A lone tryptophan in a loop, flanked by valine and glycine, marks the site where a nanobody is modelled against a type II secretion system GspG C-terminal domain-containing protein from Oceanidesulfovibrio indonesiensis. The site combines such loops with helical surfaces. Every structure and outcome here is a computed prediction, with no assay behind it.

Target: MMQSFVTKLLALGLSLGLIAGNAEDIERFYHEVTAQTLYVVSAMDMRNIGMMLDYEYVRTGRYPDKSRFEDWMRKTFKENQSRELALDVWGTPWEYSTSAKGKTFRLVSAGPDTLHGTDDDLVYTGP

Starting nanobody: QVQLVESGGGVVQPGRSLRLSCAASGSTFGIYNMGWYRQAPGKQRELVASINIGDGRTNYADSVKGRFTISRDNSKNTMYLQMNSLKPEDTAVYYCYALKLDFDLSGGPKVYRYWGQGTQVTVSS

Predicted structure:
């Protein structure tokens, strides 16, 4: 019977920690894997949002205004998905902006430090 | 799959303190971040404080820095917000939240967000 990826990863981490005899090493390993995996999920979330923004642009000729972005998100994604996409994976609101006349957009995650305008900001732009 | 229950809200005079609690239950493995949002009537929801479970790093809104302290009991899935020197501007519904990373072999990694139902904090004379 196939075990989930998470179960296998945890079993490996537990085994390595038991060999080393240090529960702190197991916890650190899990934290490191989690931290790296969050970048992957961030990229997936930002791509999902960006693709639907591009669809809106094709449909209407412009990206939604900043003031309408939150409402647009709720209307565009299924209820559970819009709830999951309301914040970046680090718990910080997205920064969203458009250029003049709504022809380009910029979507920014504050990244792990949760501070916008810093080196770990993650940026997705369109078209 | 994760339930969050807030407690500790109430009505207090300016300058007083409150301590909010958020207890997480259910499938809590994989929670990597917890925190508090608040929403005053007619205003957008704003992040108040958060804590990273793995390294303990905290983040605070500028409006609460130095007055509020977020903490977590490692032996329990309970997070706290100590709110000192309360001001009328702190009046809001306070929501606990949690971020959970999970893996689905057919869907890959995904982050789930859970919210509590909120607890009212009112600061008035």
């Amino acid at each position: 019977m196939m075990q989930s990826f998470v179960t296998k990863l945890l079993a490996l981490g537990l085994s390595l920690g038991l060999i080393a005899g240090n529960a702190e090493d197991i916890e650190r390993f899990y934290h490191e894997v989690t931290a790296q995996t969050l970048y992957v999920v961030s990229a997936m979330d930002m791509r999902n949002i960006g693709m639907m923004l591009d669809y809106e642009y094709v449909r209407t000729g412009r990206y939604p205004d900043k003031s309408r972005f939150e409402d647009w998100m709720r209307k565009t994604f299924k209820e559970n998905q819009s709830r999951e996409l309301a914040l970046d994976v680090w718990g910080t609101p997205w920064e969203y902006s458009t250029s003049a006349k709504g022809k380009t957009f910029r979507l920014v995650s504050a990244g792990p430090d949760t501070l916008h305008g810093t080196d770990d900001d993650l940026v997705y732009t369109g078209p | 799959q994760v339930q969050l229950v807030e407690s500790g809200g109430g009505v207090v005079q300016p300058g007083r303190s409150l301590r909010l609690s958020c207890a997480a239950s259910g499938s809590t493995f994989g929670i990597y971040n917890m925190g508090w949002y608040r929403q005053a009537p007619g205003k957008q929801r704003e992040l108040v404080a958060s804590i990273n479970i793995g390294d303990g790093r905290t983040n605070y809104a500028d409006s609460v820095k130095g007055r509020f302290t977020i903490s977590r009991d490692n032996s329990k899935n309970t997070m706290y917000l100590q709110m000192n020197s309360l001001k009328p501007e702190d009046t809001a519904v306070y929501y606990c939240y949690a971020l959970k990373l999970d893996f689905d072999l057919s869907g890959g990694p995904k982050v789930y967000r859970y919210w509590g139902q909120g607890t009212q904090v009112t600061v008035s004379s």

Numbering runs sequentially along each chain, without an antibody scheme. Each mutant is compared with the parent sequence, meaning the best design so far. Substitutions are always in the nanobody.

The first mutant has leucine in place of Phe29 and serine in place of Tyr32, both in CDR1. Phe29 rests on the target's Leu10 and Tyr30, while Tyr32 lies against its Thr34 and Leu38 and hydrogen-bonds to its Val89 backbone. Predicted binding is greatly reduced, and no reliable pose emerges. Removing both rings probably leaves much of this helical surface uncovered.

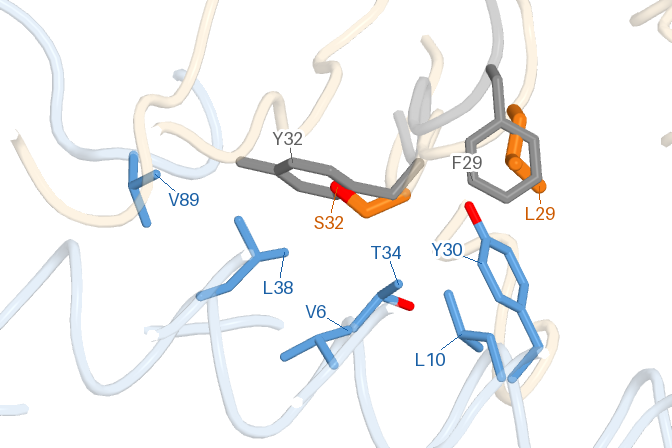
Serine in place of Tyr32 and leucine in place of Phe29 near target Leu10, Tyr30, Thr34 and Val89, with old side chains gray, new ones orange and target residues blue. Dashes in these pictures mark polar contacts in a single prediction; some don't hold up in repeat predictions, and the text doesn't count them.

Leucine in place of Phe29 is next paired with leucine in place of Pro109, a CDR3 residue that sits on the target's Thr37 and Val41. This mutant scores far below the parent sequence and cannot be placed with confidence. Proline restricts the backbone, so losing it may loosen the loop, though the lost ring at 29 could also be responsible.

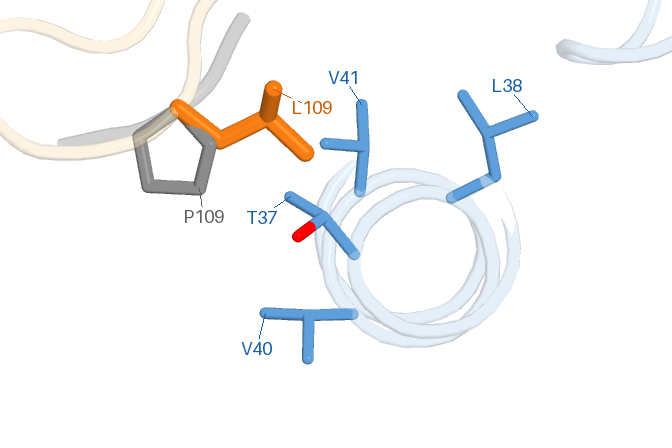
Leucine in place of Pro109, laid onto the parent's pose beside target Thr37 and Val41.

Another mutant takes tryptophan in place of Tyr32 and phenylalanine in place of Leu99, the CDR3 residue against the target's Trp90. Predicted binding is sharply reduced, with no dependable pose. Both side chains are bigger and may crowd the region between the target's helix and its tryptophan loop.

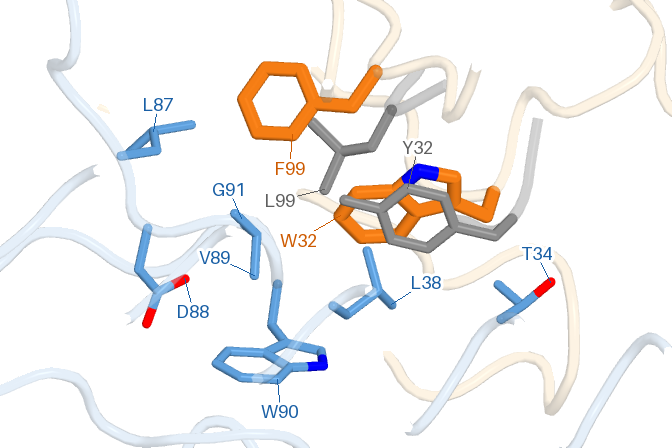
Tryptophan in place of Tyr32 and phenylalanine in place of Leu99, near target Leu38, Val89 and Trp90.

Phenylalanine in place of Asp55, a CDR2 residue that grazes the target's His31, comes with valine in place of Leu101, which packs from CDR3 onto the target's Thr34 and Thr37. The pair scores below the parent sequence, and its placement is uncertain. The shorter valine might not reach the threonines as well.

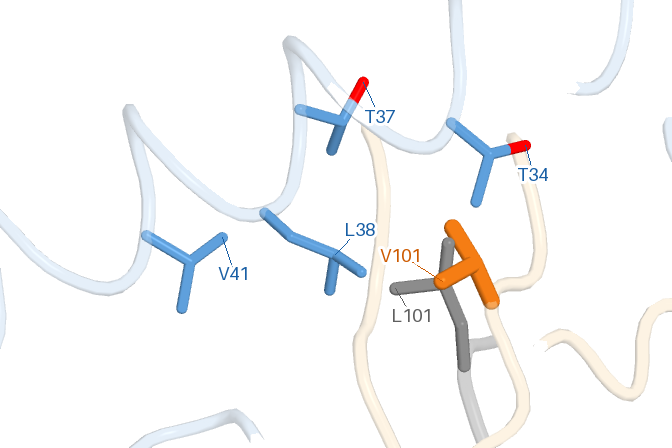
Valine in place of Leu101, near target Thr34 and Thr37.

Back in CDR1, serine goes in place of Gly30, which just brushes the target's Tyr30, and phenylalanine in place of Tyr32. Predicted binding is reduced, without a trustworthy pose. Phenylalanine lacks the hydroxyl that could bond to the target's Val89 backbone, a plausible cost, although the glycine's flexibility may matter too.

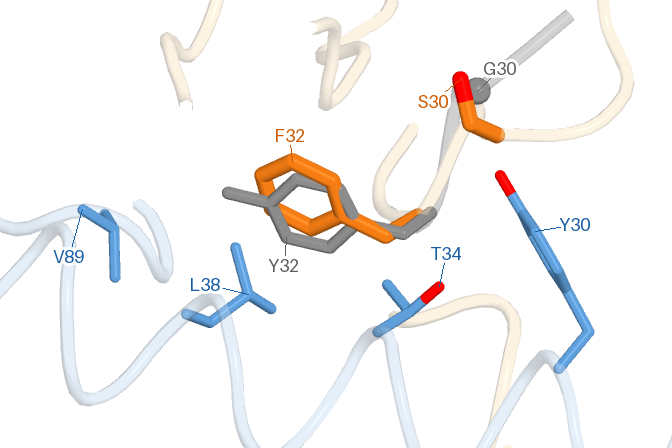
Phenylalanine in place of Tyr32 and serine in place of Gly30, near target Tyr30, Thr34 and Val89.

Within CDR3, valine in place of Leu105 accompanies proline in place of Val111. The leucine hardly meets the target's Gln3, whereas Val111 nestles against its Val41 and Val89. The mutant scores well below the parent sequence and has no convincing pose. Proline removes a backbone NH and could distort this stretch of the loop.

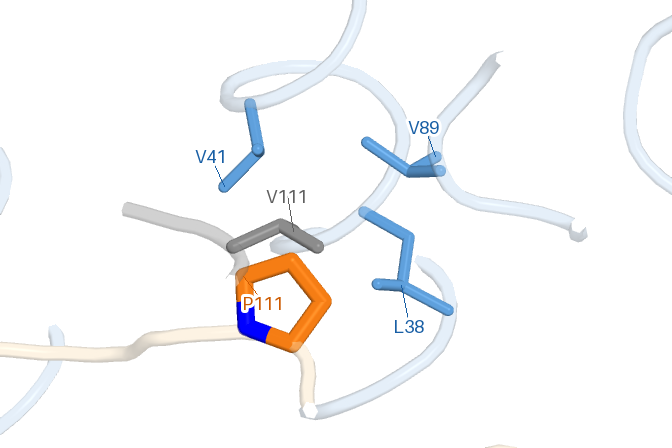
Proline in place of Val111, near target Val41 and Val89.

Histidine then goes in place of both Leu99 and Leu101, which cover the target's Trp90, Thr34 and Thr37. Predicted binding is heavily reduced, and the complex is left unresolved. Polar rings are probably poor stand-ins for flexible hydrocarbon on these surfaces.

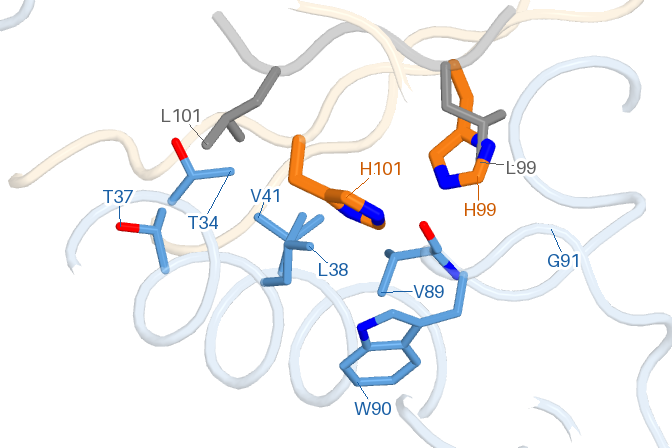
Histidines in place of Leu99 and Leu101, laid onto the parent's pose near target Thr34, Thr37 and Trp90.

Threonine in place of Asp55, at the edge of the target's His31, is combined with isoleucine in place of Val111, next to its Val41 and Val89. This scores below the parent sequence, again with an uncertain pose. Isoleucine adds only one carbon, so either the fit at 111 is close or Asp55 matters more than its faint contact suggests.

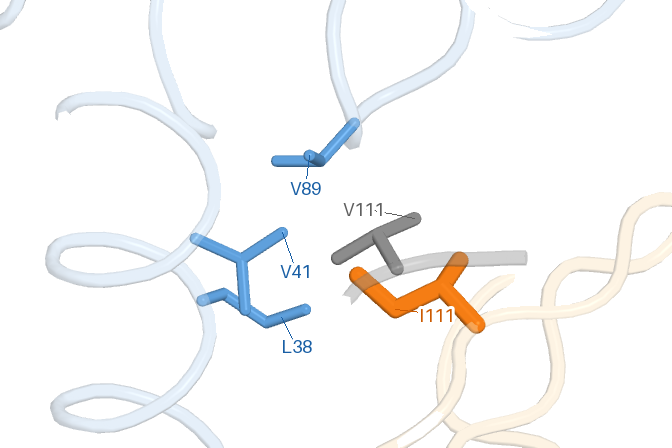
Isoleucine in place of Val111, near target Leu38, Val41 and Val89.

Serine in place of Tyr32 returns, now with valine in place of Pro109. Between them, the original residues span the target's helix from Thr34 to Val41. Predicted binding is greatly reduced, and no firm pose is found. The nanobody probably loses both packing and loop rigidity.

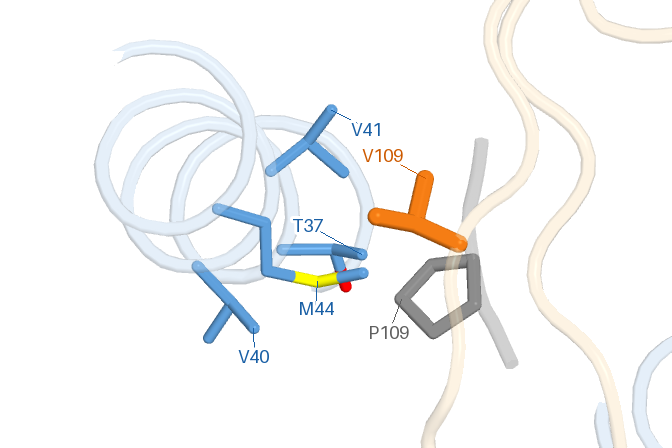
Valine in place of Pro109, laid onto the parent's pose near target Thr37 and Val41.

The next mutant carries isoleucine in place of Thr28, a CDR1 residue with no lasting target contact, and arginine in place of Lys110, which skims the target's Val41 from CDR3. Predicted binding is improved, and both substitutions enter the parent sequence. Ile28 still makes no consistent contact and Arg110 still only skims Val41, so their contacts do not explain the gain.

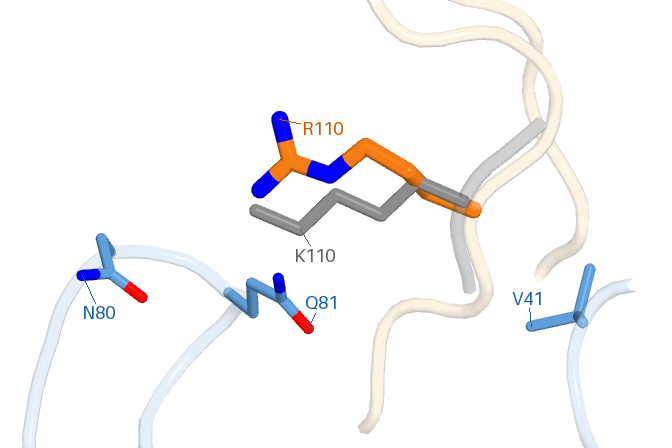
Arginine in place of Lys110, near target Val41, Asn80 and Gln81.

On this new parent, isoleucine in place of Tyr32 is tested with threonine in place of Tyr112, a CDR3 residue lying on the target's Ser82. The mutant scores far below the parent sequence and yields no reliable pose. Isoleucine, like the other replacements at 32, cannot offer both a ring and a hydroxyl, though each has been tested alongside a second substitution.

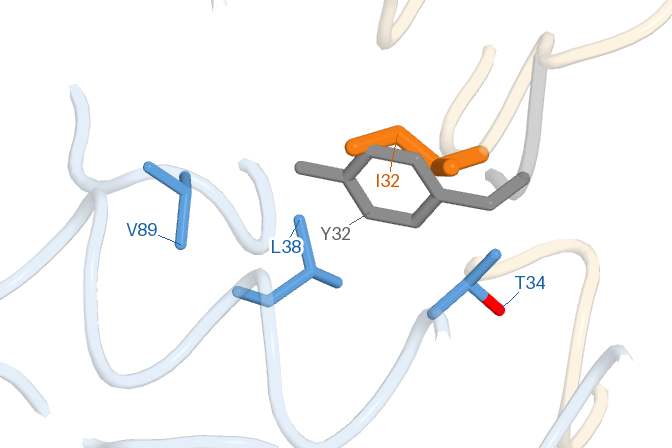
Isoleucine in place of Tyr32, near target Thr34, Leu38 and Val89.

Glutamine in place of Val111, beside the target's Val41 and Val89, is joined by serine in place of Tyr114, another CDR3 neighbour of the target's Ser82. Predicted binding is much reduced, with the pose undetermined. A polar amide likely suits those valines poorly, and the missing tyrosine may add to the cost.

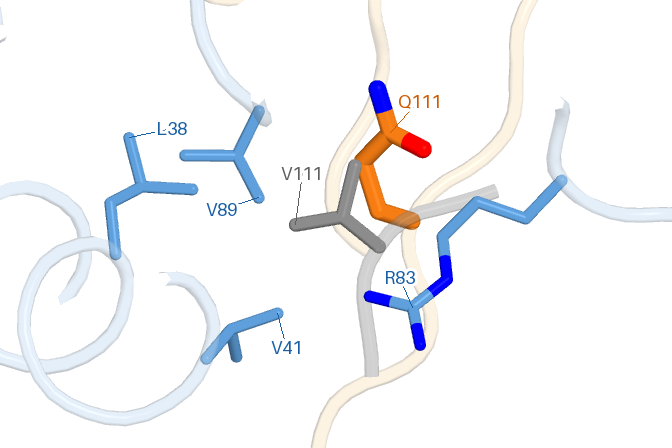
Glutamine in place of Val111, near target Val41, Arg83 and Val89.

Threonine in place of Ile28 restores the starting residue at a position clear of the target, while threonine in place of Arg110 alters the light touch on the target's Val41. The result scores below the parent sequence. Neither threonine holds a steady contact, and such a faint loss says little about the cause.

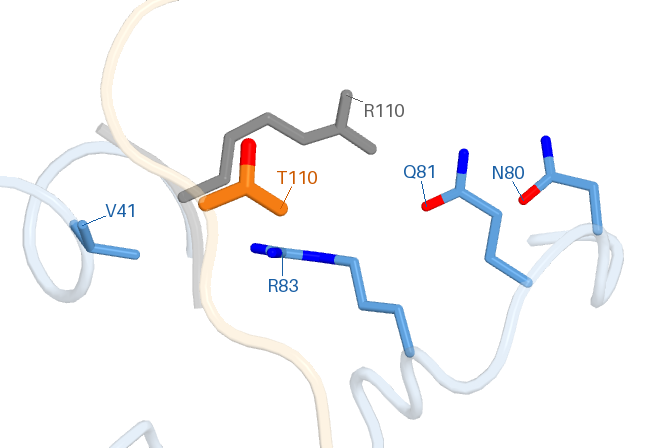
Threonine in place of Arg110, near target Val41, Asn80 and Gln81.

Phenylalanine now goes in place of both Pro109 and Val111, which share the target's Val41 and also meet its Thr37 and Val89, respectively. Predicted binding is greatly reduced. The rings keep those contacts, and Phe111 adds the target's Leu38 and Arg83, but the pose shifts. The nanobody's Leu101 and Phe103 gain contact with target Tyr30, while its framework Trp115 leaves target Leu87. The extra bulk seems to displace the nanobody, so more contacts need not mean a better fit.

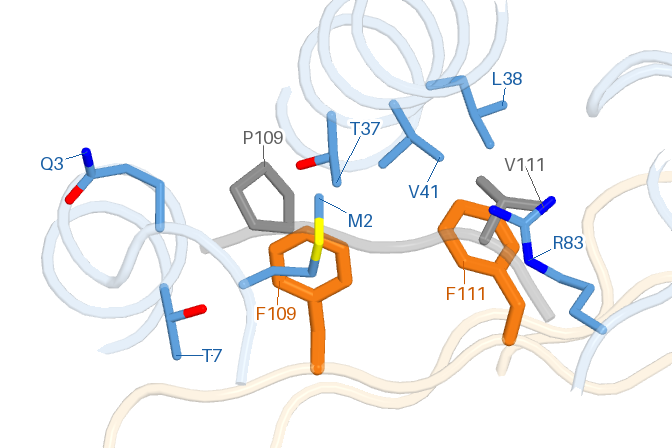
Phenylalanines in place of Pro109 and Val111, near target Thr37, Leu38, Val41 and Arg83.

Serine in place of Arg110, at the fringe of the target's Val41, is paired with leucine in place of Arg113. In the parent, this CDR3 arginine forms a salt bridge with the target's Asp45, packs against its Glu84 and Leu87, and bonds to the Leu87 backbone. Predicted binding is essentially unchanged, and the parent sequence stays. Ser110 has no stable contact and Leu113 keeps only the packing on Leu87. The salt bridge appears dispensable, unless the substitutions offset each other.

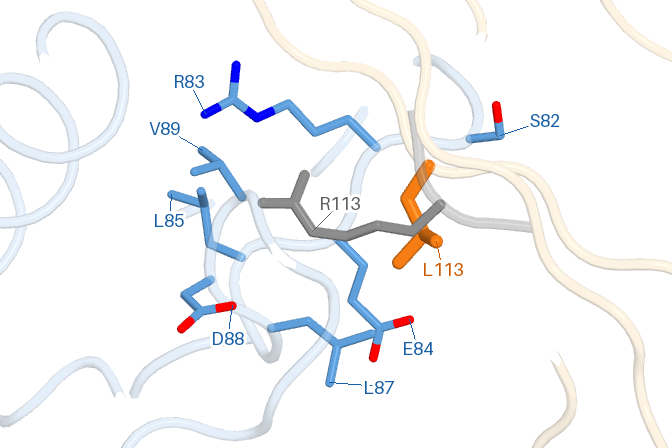
Leucine in place of Arg113, near target Glu84 and Leu87.

Aspartate in place of Arg113 reverses the charge in that same network, together with glutamine in place of Lys100, a CDR3 residue without a steady target contact. This mutant scores above the parent sequence, and both substitutions are carried forward. Asp113 makes a backbone-to-backbone hydrogen bond with the target's Ser82, packs on its Arg83 and bonds to its Glu84 backbone, despite the like charge of Glu84 nearby. Gln100 just reaches target Gln3. Elsewhere, the nanobody's Phe29 gains contacts with target Gln3, Thr7 and Leu10, while its Val111 leaves target Val89. The benefit may come from this wider resettling, and neither substitution can be credited alone.

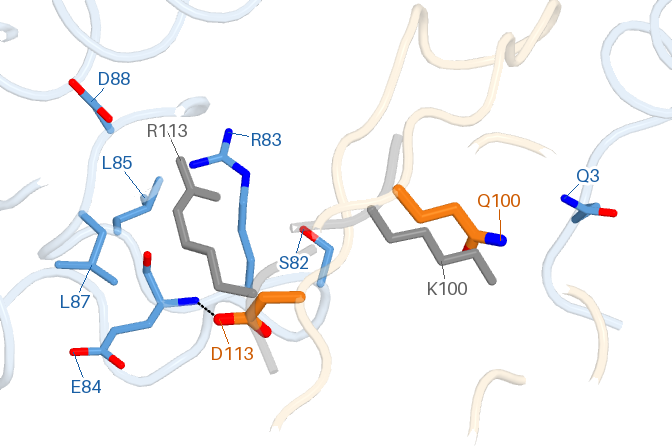
Aspartate in place of Arg113 and glutamine in place of Lys100, near target Gln3, Ser82, Arg83 and Glu84.

Valine goes in place of both Leu99, on the target's Trp90, and Phe103. That CDR3 phenylalanine now packs against the target's Leu10, Tyr30, Val33 and Thr37, with backbone hydrogen bonds to its Ser4 and Thr7. Predicted binding is strongly reduced. Val99 merely grazes target Val89, Val103 has no lasting contact, and the nanobody's framework Arg45 comes off target Leu87. Valine is probably too short to fill these spaces.

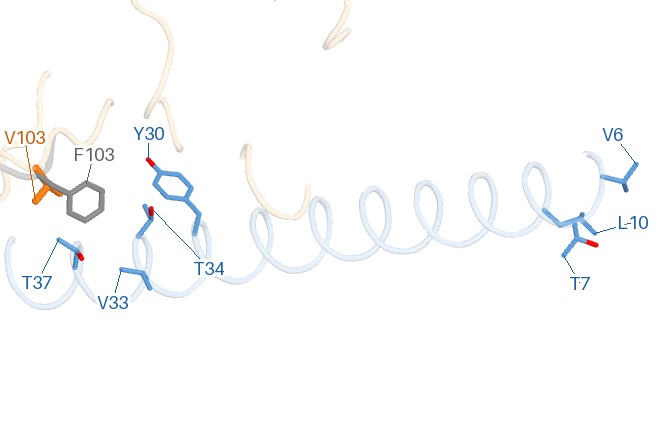
Valine in place of Phe103, near target Leu10, Tyr30, Val33 and Thr37.

Tyrosine in place of Asp102 is tried with phenylalanine in place of Val111. The CDR3 aspartate touches the target's Gln3 and hydrogen-bonds to its Ser4 and Thr7, while the valine packs on its Val41 and Arg83. The mutant scores far below the parent sequence. Tyr102 holds no steady contact, Phe111 trades Val41 for target Leu38 and Val89, and the nanobody's Phe29 loses target Gln3, Thr7 and Leu10. A small carboxylate is well suited to accepting hydrogen bonds at the start of a helix, which may explain part of the loss.

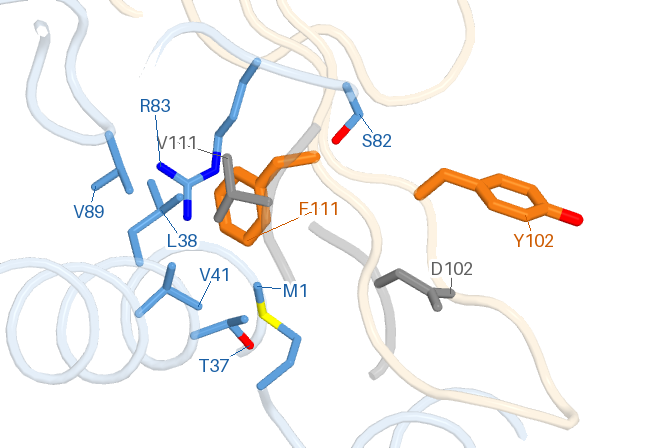
Phenylalanine in place of Val111 and tyrosine in place of Asp102, near target Leu38, Val41, Arg83 and Val89.

The best design overall carries Ile28, Gln100, Arg110 and Asp113. Its predicted binding is greatly improved over the start, with moderate confidence in the modelled interface.

Final nanobody: QVQLVESGGGVVQPGRSLRLSCAASGSIFGIYNMGWYRQAPGKQRELVASINIGDGRTNYADSVKGRFTISRDNSKNTMYLQMNSLKPEDTAVYYCYALQLDFDLSGGPRVYDYWGQGTQVTVSS

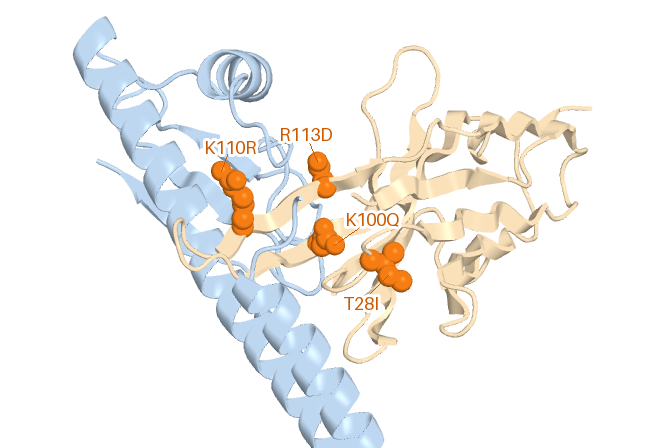
The final complex, with the target pale blue, the nanobody pale orange and side chains that differ from the start as orange spheres.

Since every mutant combines substitutions, preferences at single positions remain inferences. The predictions favor aromatic rings at nanobody positions 29 and 103, covering the target's Leu10 and Tyr30, and tyrosine at 32, packing on its helix and bonding to its Val89 backbone. They favor leucine at 99 against target Trp90, leucine at 101 along target Thr34 to Leu38, and compact proline and valine at 109 and 111 around target Val41.

On the polar side, they favor aspartate at 102 for the target's Ser4 and Thr7, and backbone hydrogen bonds from 111 and 113 to its Ser82, with no apparent need for a positive charge at 113. The nanobody's framework Tyr37, Arg45 and Trp115 complete the modelled interface on target Leu87. The changes to avoid are shrinking the aromatic anchors, putting polar groups on the hydrophobic contacts and forcing large rings in beside the target's Val41. The predicted gains come from changing peripheral and charged positions while that core stays intact.